Recognition of a HigA2-like protein by an antibody Fv

The target, a HigA2-like helix-turn-helix domain-containing protein from Halomonas (possibly one domain of it): MSTARHTAYAAELTDPPRSCPDLDVRDLEKRSRLMRIITRLIAVSDLGSKDIARRAGLPMQKISDLLSGKLEHLSVDELRLVYRTIDPSGPPP

The starting Fv: VH: QVQLVQSGAEVKKPGSSVKVSCKASGGTFIVFIIHWVRQAPGQGLEWMGEINILFGTTDYNQRFKGRVTITADESTSTAYMELSSLRSEDTAVYYCARTDIMSETGYLDIWGQGTLVTVSS VL: DIVMTQTPLSLSVTPGQPASISCRSSQSLVDSDGYTVLHWYLQKPGQSPQLLIYEASKRASGVPDRFSGSGSGTDFTLKISRVEAEDVGVYYCMQSLQTPATFGQGTKLEIK

The two are predicted to dock like this:
Amino acid sequence: MSTARHTAYAAELTDPPRSCPDLDVRDLEKRSRLMRIITRLIAVSDLGSKDIARRAGLPMQKISDLLSGKLEHLSVDELRLVYRTIDPSGPPP
Amino acid sequence: QVQLVQSGAEVKKPGSSVKVSCKASGGTFIVFIIHWVRQAPGQGLEWMGEINILFGTTDYNQRFKGRVTITADESTSTAYMELSSLRSEDTAVYYCARTDIMSETGYLDIWGQGTLVTVSS
Amino acid sequence: DIVMTQTPLSLSVTPGQPASISCRSSQSLVDSDGYTVLHWYLQKPGQSPQLLIYEASKRASGVPDRFSGSGSGTDFTLKISRVEAEDVGVYYCMQSLQTPATFGQGTKLEIK
């Protein structure tokens, strides 16, 4: 059964999937959406990559990969962690 | 800690327009999705549309046929809803409400106090 | 548009007794990620609506545990285990799976 790609109030993921046999297409779509949100949030904040990495407890390379759009280098859980580091008042996971 | 405070009640004539404001305090405004929901006297709730502040995108209930315009001003943390070509059946309380952009399912967890708009000749 | 149908439209409850409100949608409210996109709100007399239950069964912050939500697919239930005087108002279910978001007609709860 094919999975519907619709999410309620979020922008749809529109990029065609680039399959890797070991990765779930849905997970990559979630990462892509989260990276778009986080990148825009960082751009309007005064926080630098070093500051974000320190607060999130993540290596600097992970933040660099996030800002470069390297979907396979951060998990959904890591992306949610980065988001909550920048905006701790967001909804519970 | 997040609050939405709306502008005061309005009395309008048919054919005119009304613009209701919704000022946010607390939280991070750019990660809000601001919805507008109205309630005619003695009636239920009707969703009018929304704005995603971060991306600047809007979505409207087609029932209003382009009479609704939703905007936001990030510098004042204020969203606006303008309803044009007013009719007597537009008499209602207009609410703003928010969804956090990271919410997966669009629930409205914070509501403004409501703004009564009365349309009468 | 997804049609949301509530039953009953009105109920009168003796304090301390349970109450149950049903909501039925015209199509499944399960999204592609498996979330059930159905929410419950209470509008107390003279007040704005307030979120009670989100995603069918999750209580919003500050909502007493006497409120519970259940169901999936197209059939949903809000239960109040012991009704209190402060629970008076109109209860709405809402779907936010598709635009436009839509509400049920509302269920007015009164104390008898």

The site is largely helical. Hydrophobic L34, I37, L41, V44 and Y83 are accompanied by basic R26, K30, R33, R36, R40 and R80, acidic E29 and polar S45, while a loop adds D87, S89, G90 and P91. Binder residues carry the prefix HC (heavy chain) or LC (light chain), and unprefixed residues belong to the target. Numbering is sequential along each chain.

All structures and outcomes here are computed predictions, and real binding may differ. Each mutant is made from, and compared with, the best design so far, called the template.

1. As far as binding the target goes, HC G27->S is predicted to be neutral. The glycine in CDR-H1 only grazes S89, whereas serine forms a hydrogen bond to it. Such a bond may do little more than replace bonds to water, and the template is unchanged.

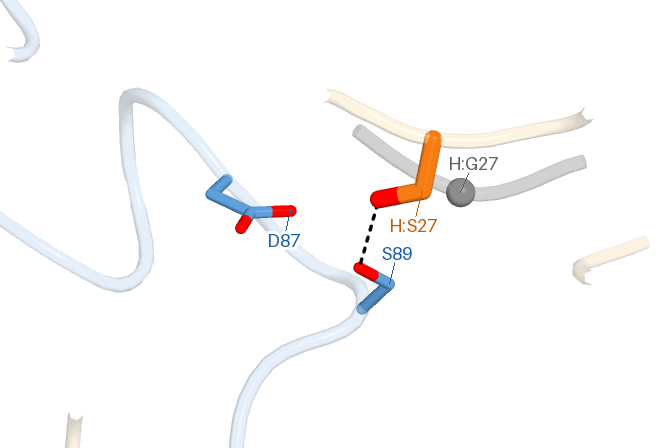
HC G27->S beside target D87 and S89, with the old side chain in gray, the new one in orange and target residues in blue. Each close-up shows one of several predicted models, with close polar atoms joined by dashes; the text counts only contacts that most of the models share.

2. As for LC S32->D, the binder is expected to end up binding about as well as before. The CDR-L1 serine hydrogen-bonds to R26. Aspartate could in principle pair with that arginine, but it makes only glancing contact, and the serine stays.

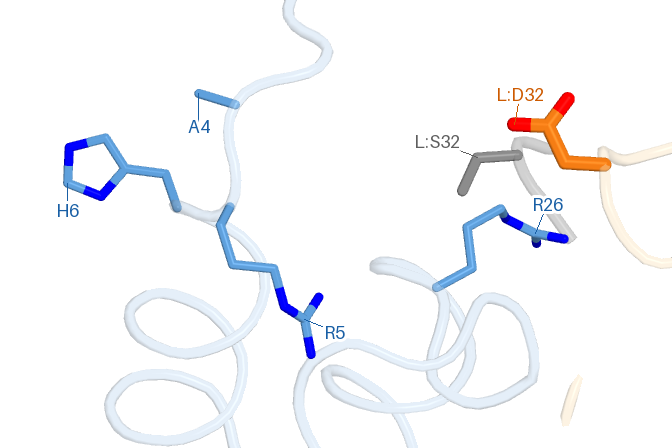
LC S32->D with target A4, R5, H6 and R26.

3. As long as LC D33->G is included, the binder is predicted to outbind the template by a wide margin. The CDR-L1 aspartate forms a salt bridge with K30, while glycine merely brushes R26, E29 and K30. The binder settles differently: HC T28 gains a hydrogen bond to D87, and HC V31 and HC L54 come to rest on L41. In exchange, HC L54 leaves I37 and HC D100 loses its hydrogen bond to Y83. Despite its salt bridge, the carboxylate may have been costly to hold near E29, or may have tied the binder to a poorer orientation. This mutant becomes the template.

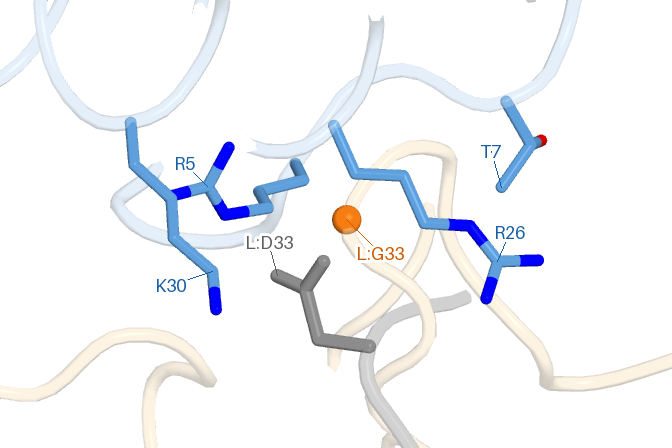
LC D33->G with target R5, T7, R26 and K30.

4. For predicted binding, HC F55->W is severely detrimental. The CDR-H2 phenylalanine lies against R36, I37 and R40, where the aliphatic stems of the arginines can extend the nonpolar surface. With tryptophan, no reliable arrangement of the complex emerges, which suggests that the larger ring does not fit. Phenylalanine is retained.

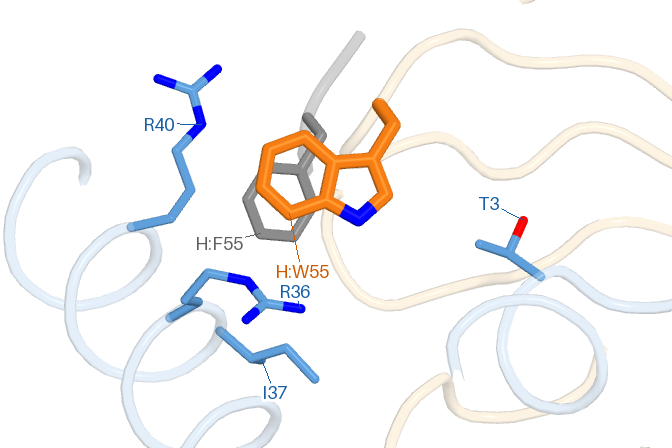
HC F55->W with target T3, R36, I37 and R40.

5. With HC M102->R, the binder ends up with far worse computed binding. The CDR-H3 methionine nestles among L34, I37, Y83 and P91, and the arginine mutant cannot be placed with confidence. The likely cause is a positive charge forced into a hydrophobic patch on an already basic surface. The substitution is dropped.

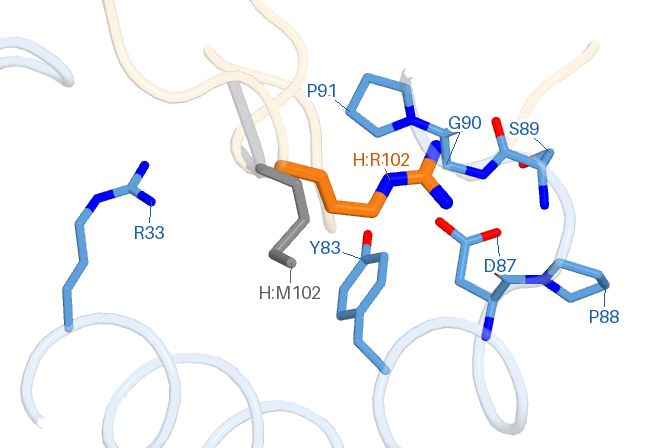
HC M102->R, laid onto the template's pose, with target R33, Y83 and the loop from D87 to P91.

6. Carrying HC E50->N, the binder is expected to track the template closely. Neither side chain at this CDR-H2 position makes lasting contact with the target, which probably explains why removing the charge matters little. The template stands.

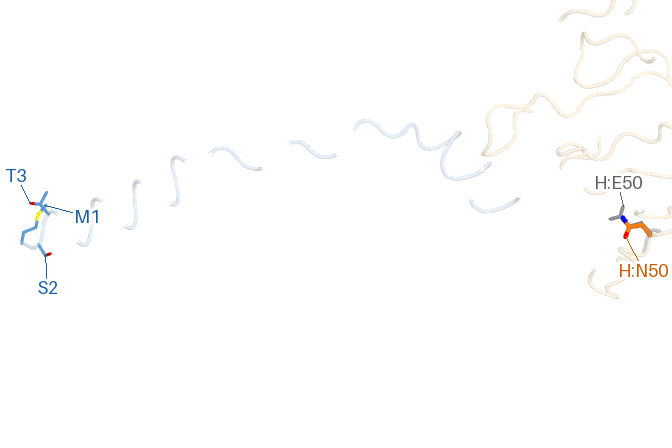
HC E50->N with target M1, S2 and T3.

7. Where binding is concerned, HC L54->E is predicted to be highly detrimental. The CDR-H2 leucine rests against R40 and L41 and also makes a backbone hydrogen bond with R40. Glutamate might seem a good partner for that arginine, yet the mutant has no well-defined binding mode. Nonpolar cover for L41 is apparently worth more than a complementary charge, and leucine stays.

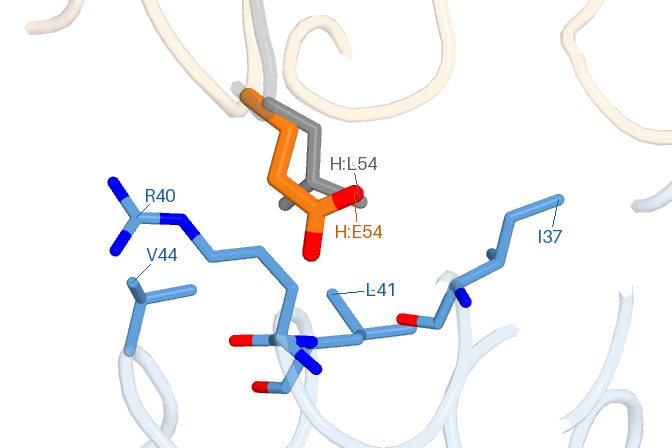
HC L54->E, laid onto the template's pose, with target I37, R40, L41 and V44.

8. As for HC V31->M, modelled binding ends up about where it was. The longer CDR-H1 side chain keeps the valine's contact with L41 and reaches Y83, while HC E104 gains contact with L34. The added packing brings no evident advantage, and the substitution is not carried forward.

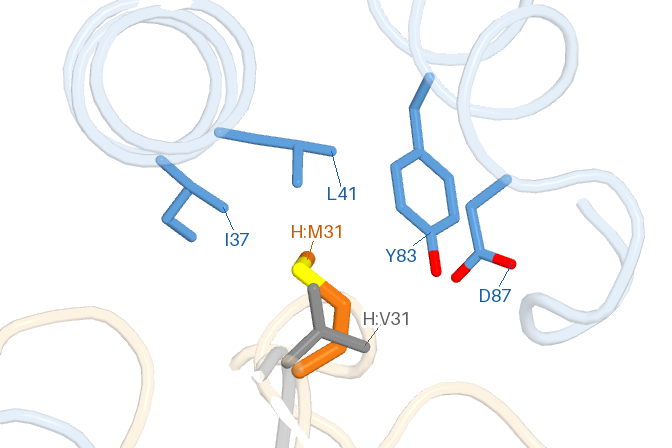
HC V31->M with target I37, L41, Y83 and D87.

9. With HC D100->P included, the binder is predicted to stay level with the template. Proline in CDR-H3 lies against P91 as aspartate does. The binder shifts, gaining a backbone hydrogen bond between LC S32 and R26 and losing the salt bridge from HC E104 to R80. These changes may offset each other, and the aspartate is kept.

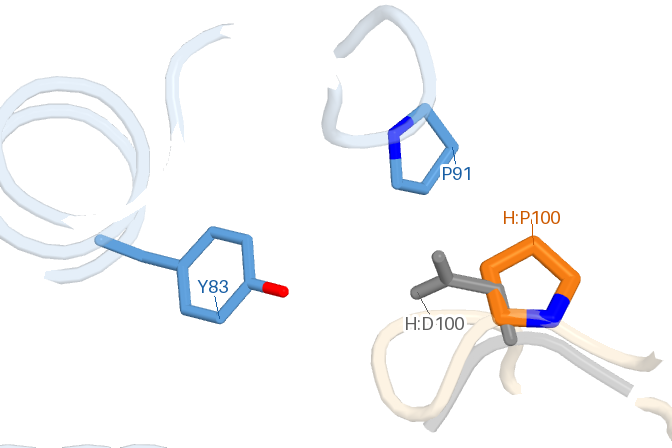
HC D100->P with target Y83 and P91.

10. As far as expected binding goes, HC E104->Y is strongly detrimental. In the template, this CDR-H3 glutamate forms salt bridges with R33 and R80. The tyrosine mutant yields no dependable complex and is set aside. The lost charge may contribute, but the contacts do not establish it as the cause.

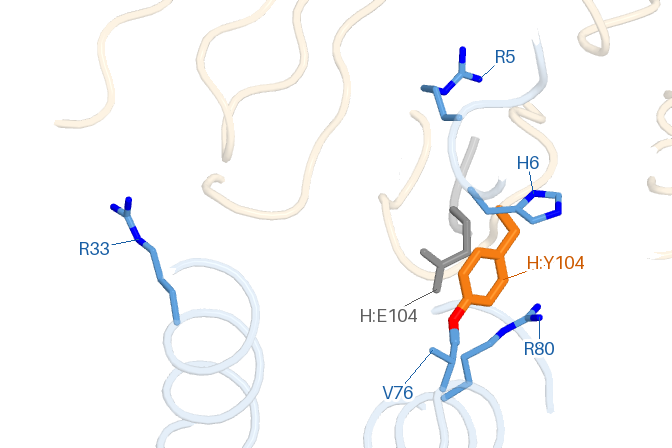
HC E104->Y with target R5, H6, R33, V76 and R80.

11. As for HC E104->W, the binder is predicted to bind about as well as the template. The same salt bridges disappear, but the binder moves and the indole lies against K30, R33 and L34. Broad packing can apparently stand in for the charge, although why tyrosine cannot do likewise is unexplained. Glutamate remains in the template.

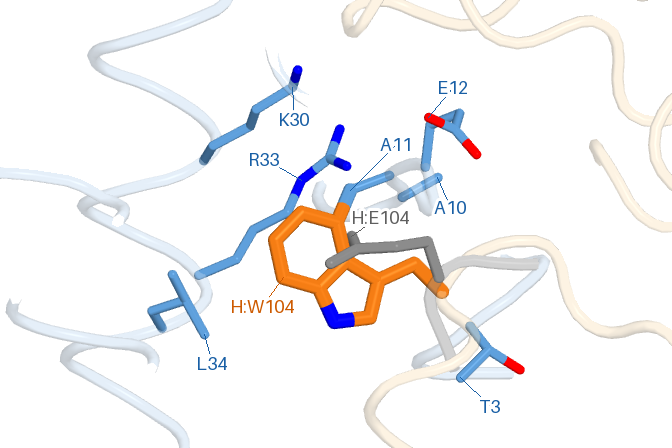
HC E104->W with target residues including K30, R33 and L34.

12. As long as LC S96->R is the only change, computed binding follows the template closely. Neither serine nor arginine at this CDR-L3 position engages the target steadily, so the added charge is probably too remote to matter. It is not adopted.

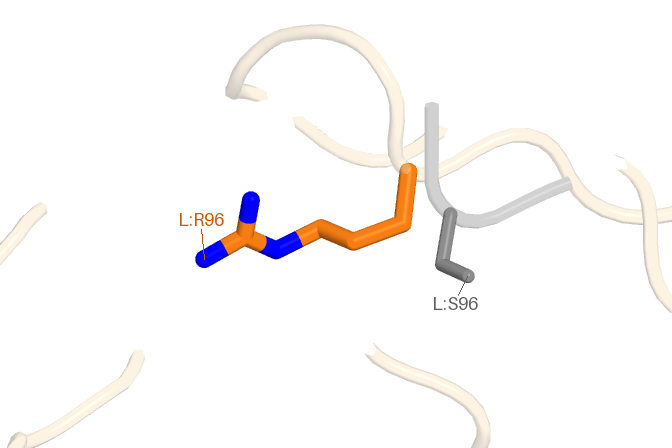
LC S96->R, with no target residue close enough to be drawn.

13. In terms of predicted binding, HC T28->I is detrimental. The CDR-H1 threonine hydrogen-bonds to D87, whereas isoleucine simply lies against L41 and D87. As the binder shifts, HC V31 and HC L54 lose L41, and HC F55 loses I37. In return, HC L54 meets I37, HC E104 pairs with K30, and LC S32 gains a backbone hydrogen bond with R26. The threonine, which is kept, plausibly helps hold the hydrophobic contacts in register.

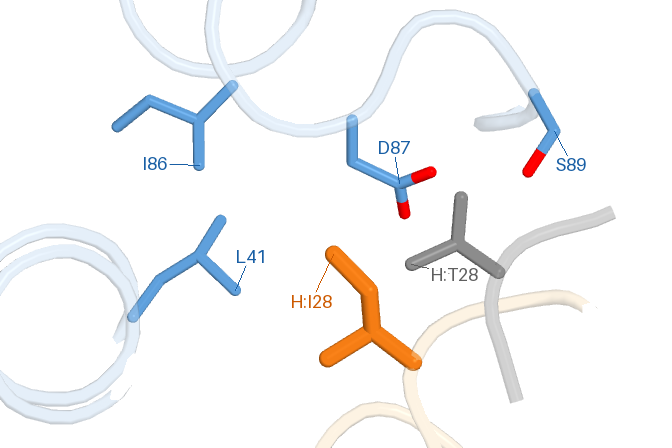
HC T28->I with target L41, I86, D87 and S89.

14. With HC I30->R, the binder is expected to end up binding better. The CDR-H1 isoleucine scarcely reaches L41 and V44, while arginine lies along V44 and hydrogen-bonds to its backbone. A long aliphatic stem ending in a hydrogen-bond donor seems to suit this end of the helix, where backbone carbonyls can be free. This mutant becomes the template, with LC G33 retained.

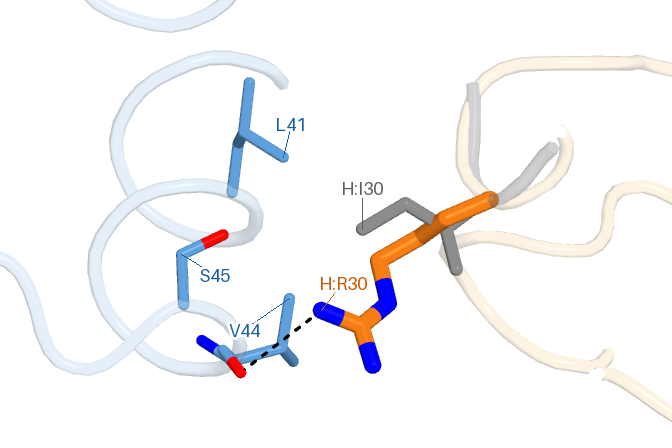
HC I30->R with target L41, V44 and S45.

15. As long as HC D100->N is included, the binder is predicted to underperform the template. Contact with P91 persists, and HC E104 gains packing against R33. However, LC D31 loses its salt bridge to R33, and LC S32 loses both its hydrogen bond to R33 and its packing against E29. Since uncharged proline is tolerated here in the earlier template, these indirect losses are a likelier explanation than the missing charge alone. Aspartate stays.

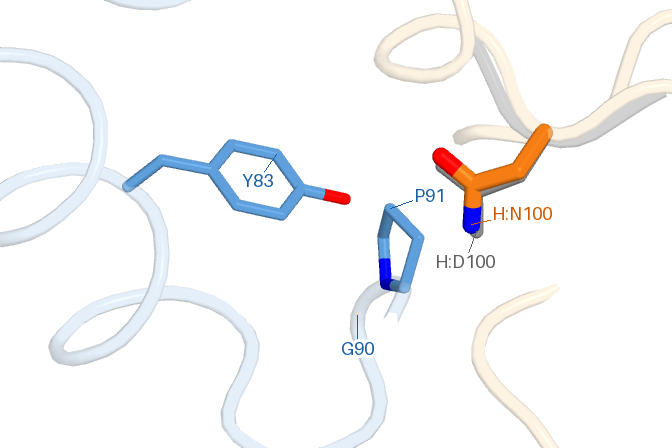
HC D100->N with target Y83, G90 and P91.

16. As far as modelled binding goes, LC G33->L is neutral. Leucine presses against R26, E29, K30 and R33, which glycine only skims. The binder shifts, adding a backbone hydrogen bond between LC S32 and R26 and a hydrogen bond from LC Y35 to K30. Meanwhile LC D31 and LC S32 lose their bonds to R33, and LC S32 its packing against E29. Glycine is kept, but its earlier benefit probably owes more to the removal of aspartate than to small size.

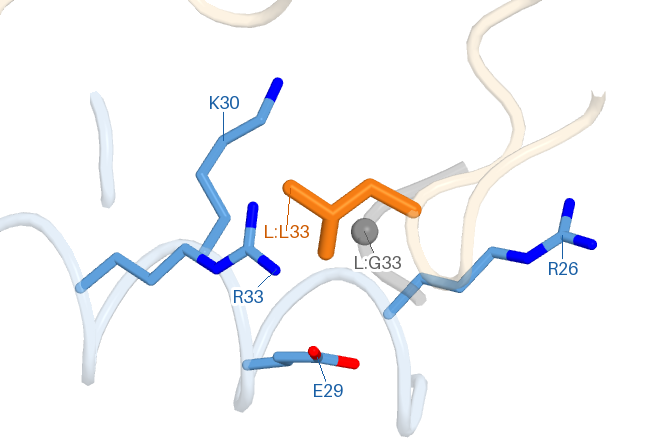
LC G33->L with target R26, E29, K30 and R33.

The best design overall carries LC D33->G/HC I30->R: VH: QVQLVQSGAEVKKPGSSVKVSCKASGGTFRVFIIHWVRQAPGQGLEWMGEINILFGTTDYNQRFKGRVTITADESTSTAYMELSSLRSEDTAVYYCARTDIMSETGYLDIWGQGTLVTVSS VL: DIVMTQTPLSLSVTPGQPASISCRSSQSLVDSGGYTVLHWYLQKPGQSPQLLIYEASKRASGVPDRFSGSGSGTDFTLKISRVEAEDVGVYYCMQSLQTPATFGQGTKLEIK

It is predicted to bind far better than the starting Fv, and its interface is modelled with moderate confidence.

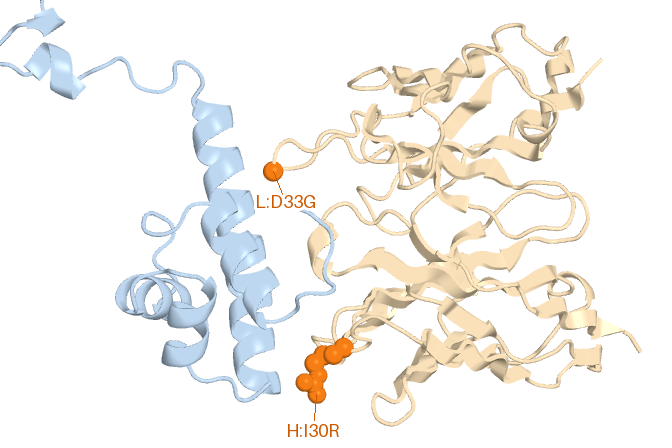
The whole final complex, with the target in pale blue, the binder in pale orange and the side chains that differ from the start as orange spheres.

Against this target, the predictions favor a nonpolar center in which HC L54, HC F55, HC I101 and HC M102 cover L34, I37, L41 and Y83 and lie against R36 and R40. Around it they favor specific polar partners: a hydroxyl at HC 28 for D87 and S89, a long donor at HC 30 for the backbone of V44, and LC D31 and LC S32 for R33. HC 104 can be either a glutamate that pairs with R80 or a tryptophan that packs against the helix, and LC 33 does well uncharged, as glycine or leucine.

The predictions disfavor glutamate at HC 54, arginine at HC 102, the bulkier tryptophan at HC 55, isoleucine at HC 28, asparagine at HC 100, tyrosine at HC 104 and aspartate at LC 33. An extra hydrogen bond or packing contact often leaves predicted binding unchanged, so each is best judged by how the rest of the interface responds.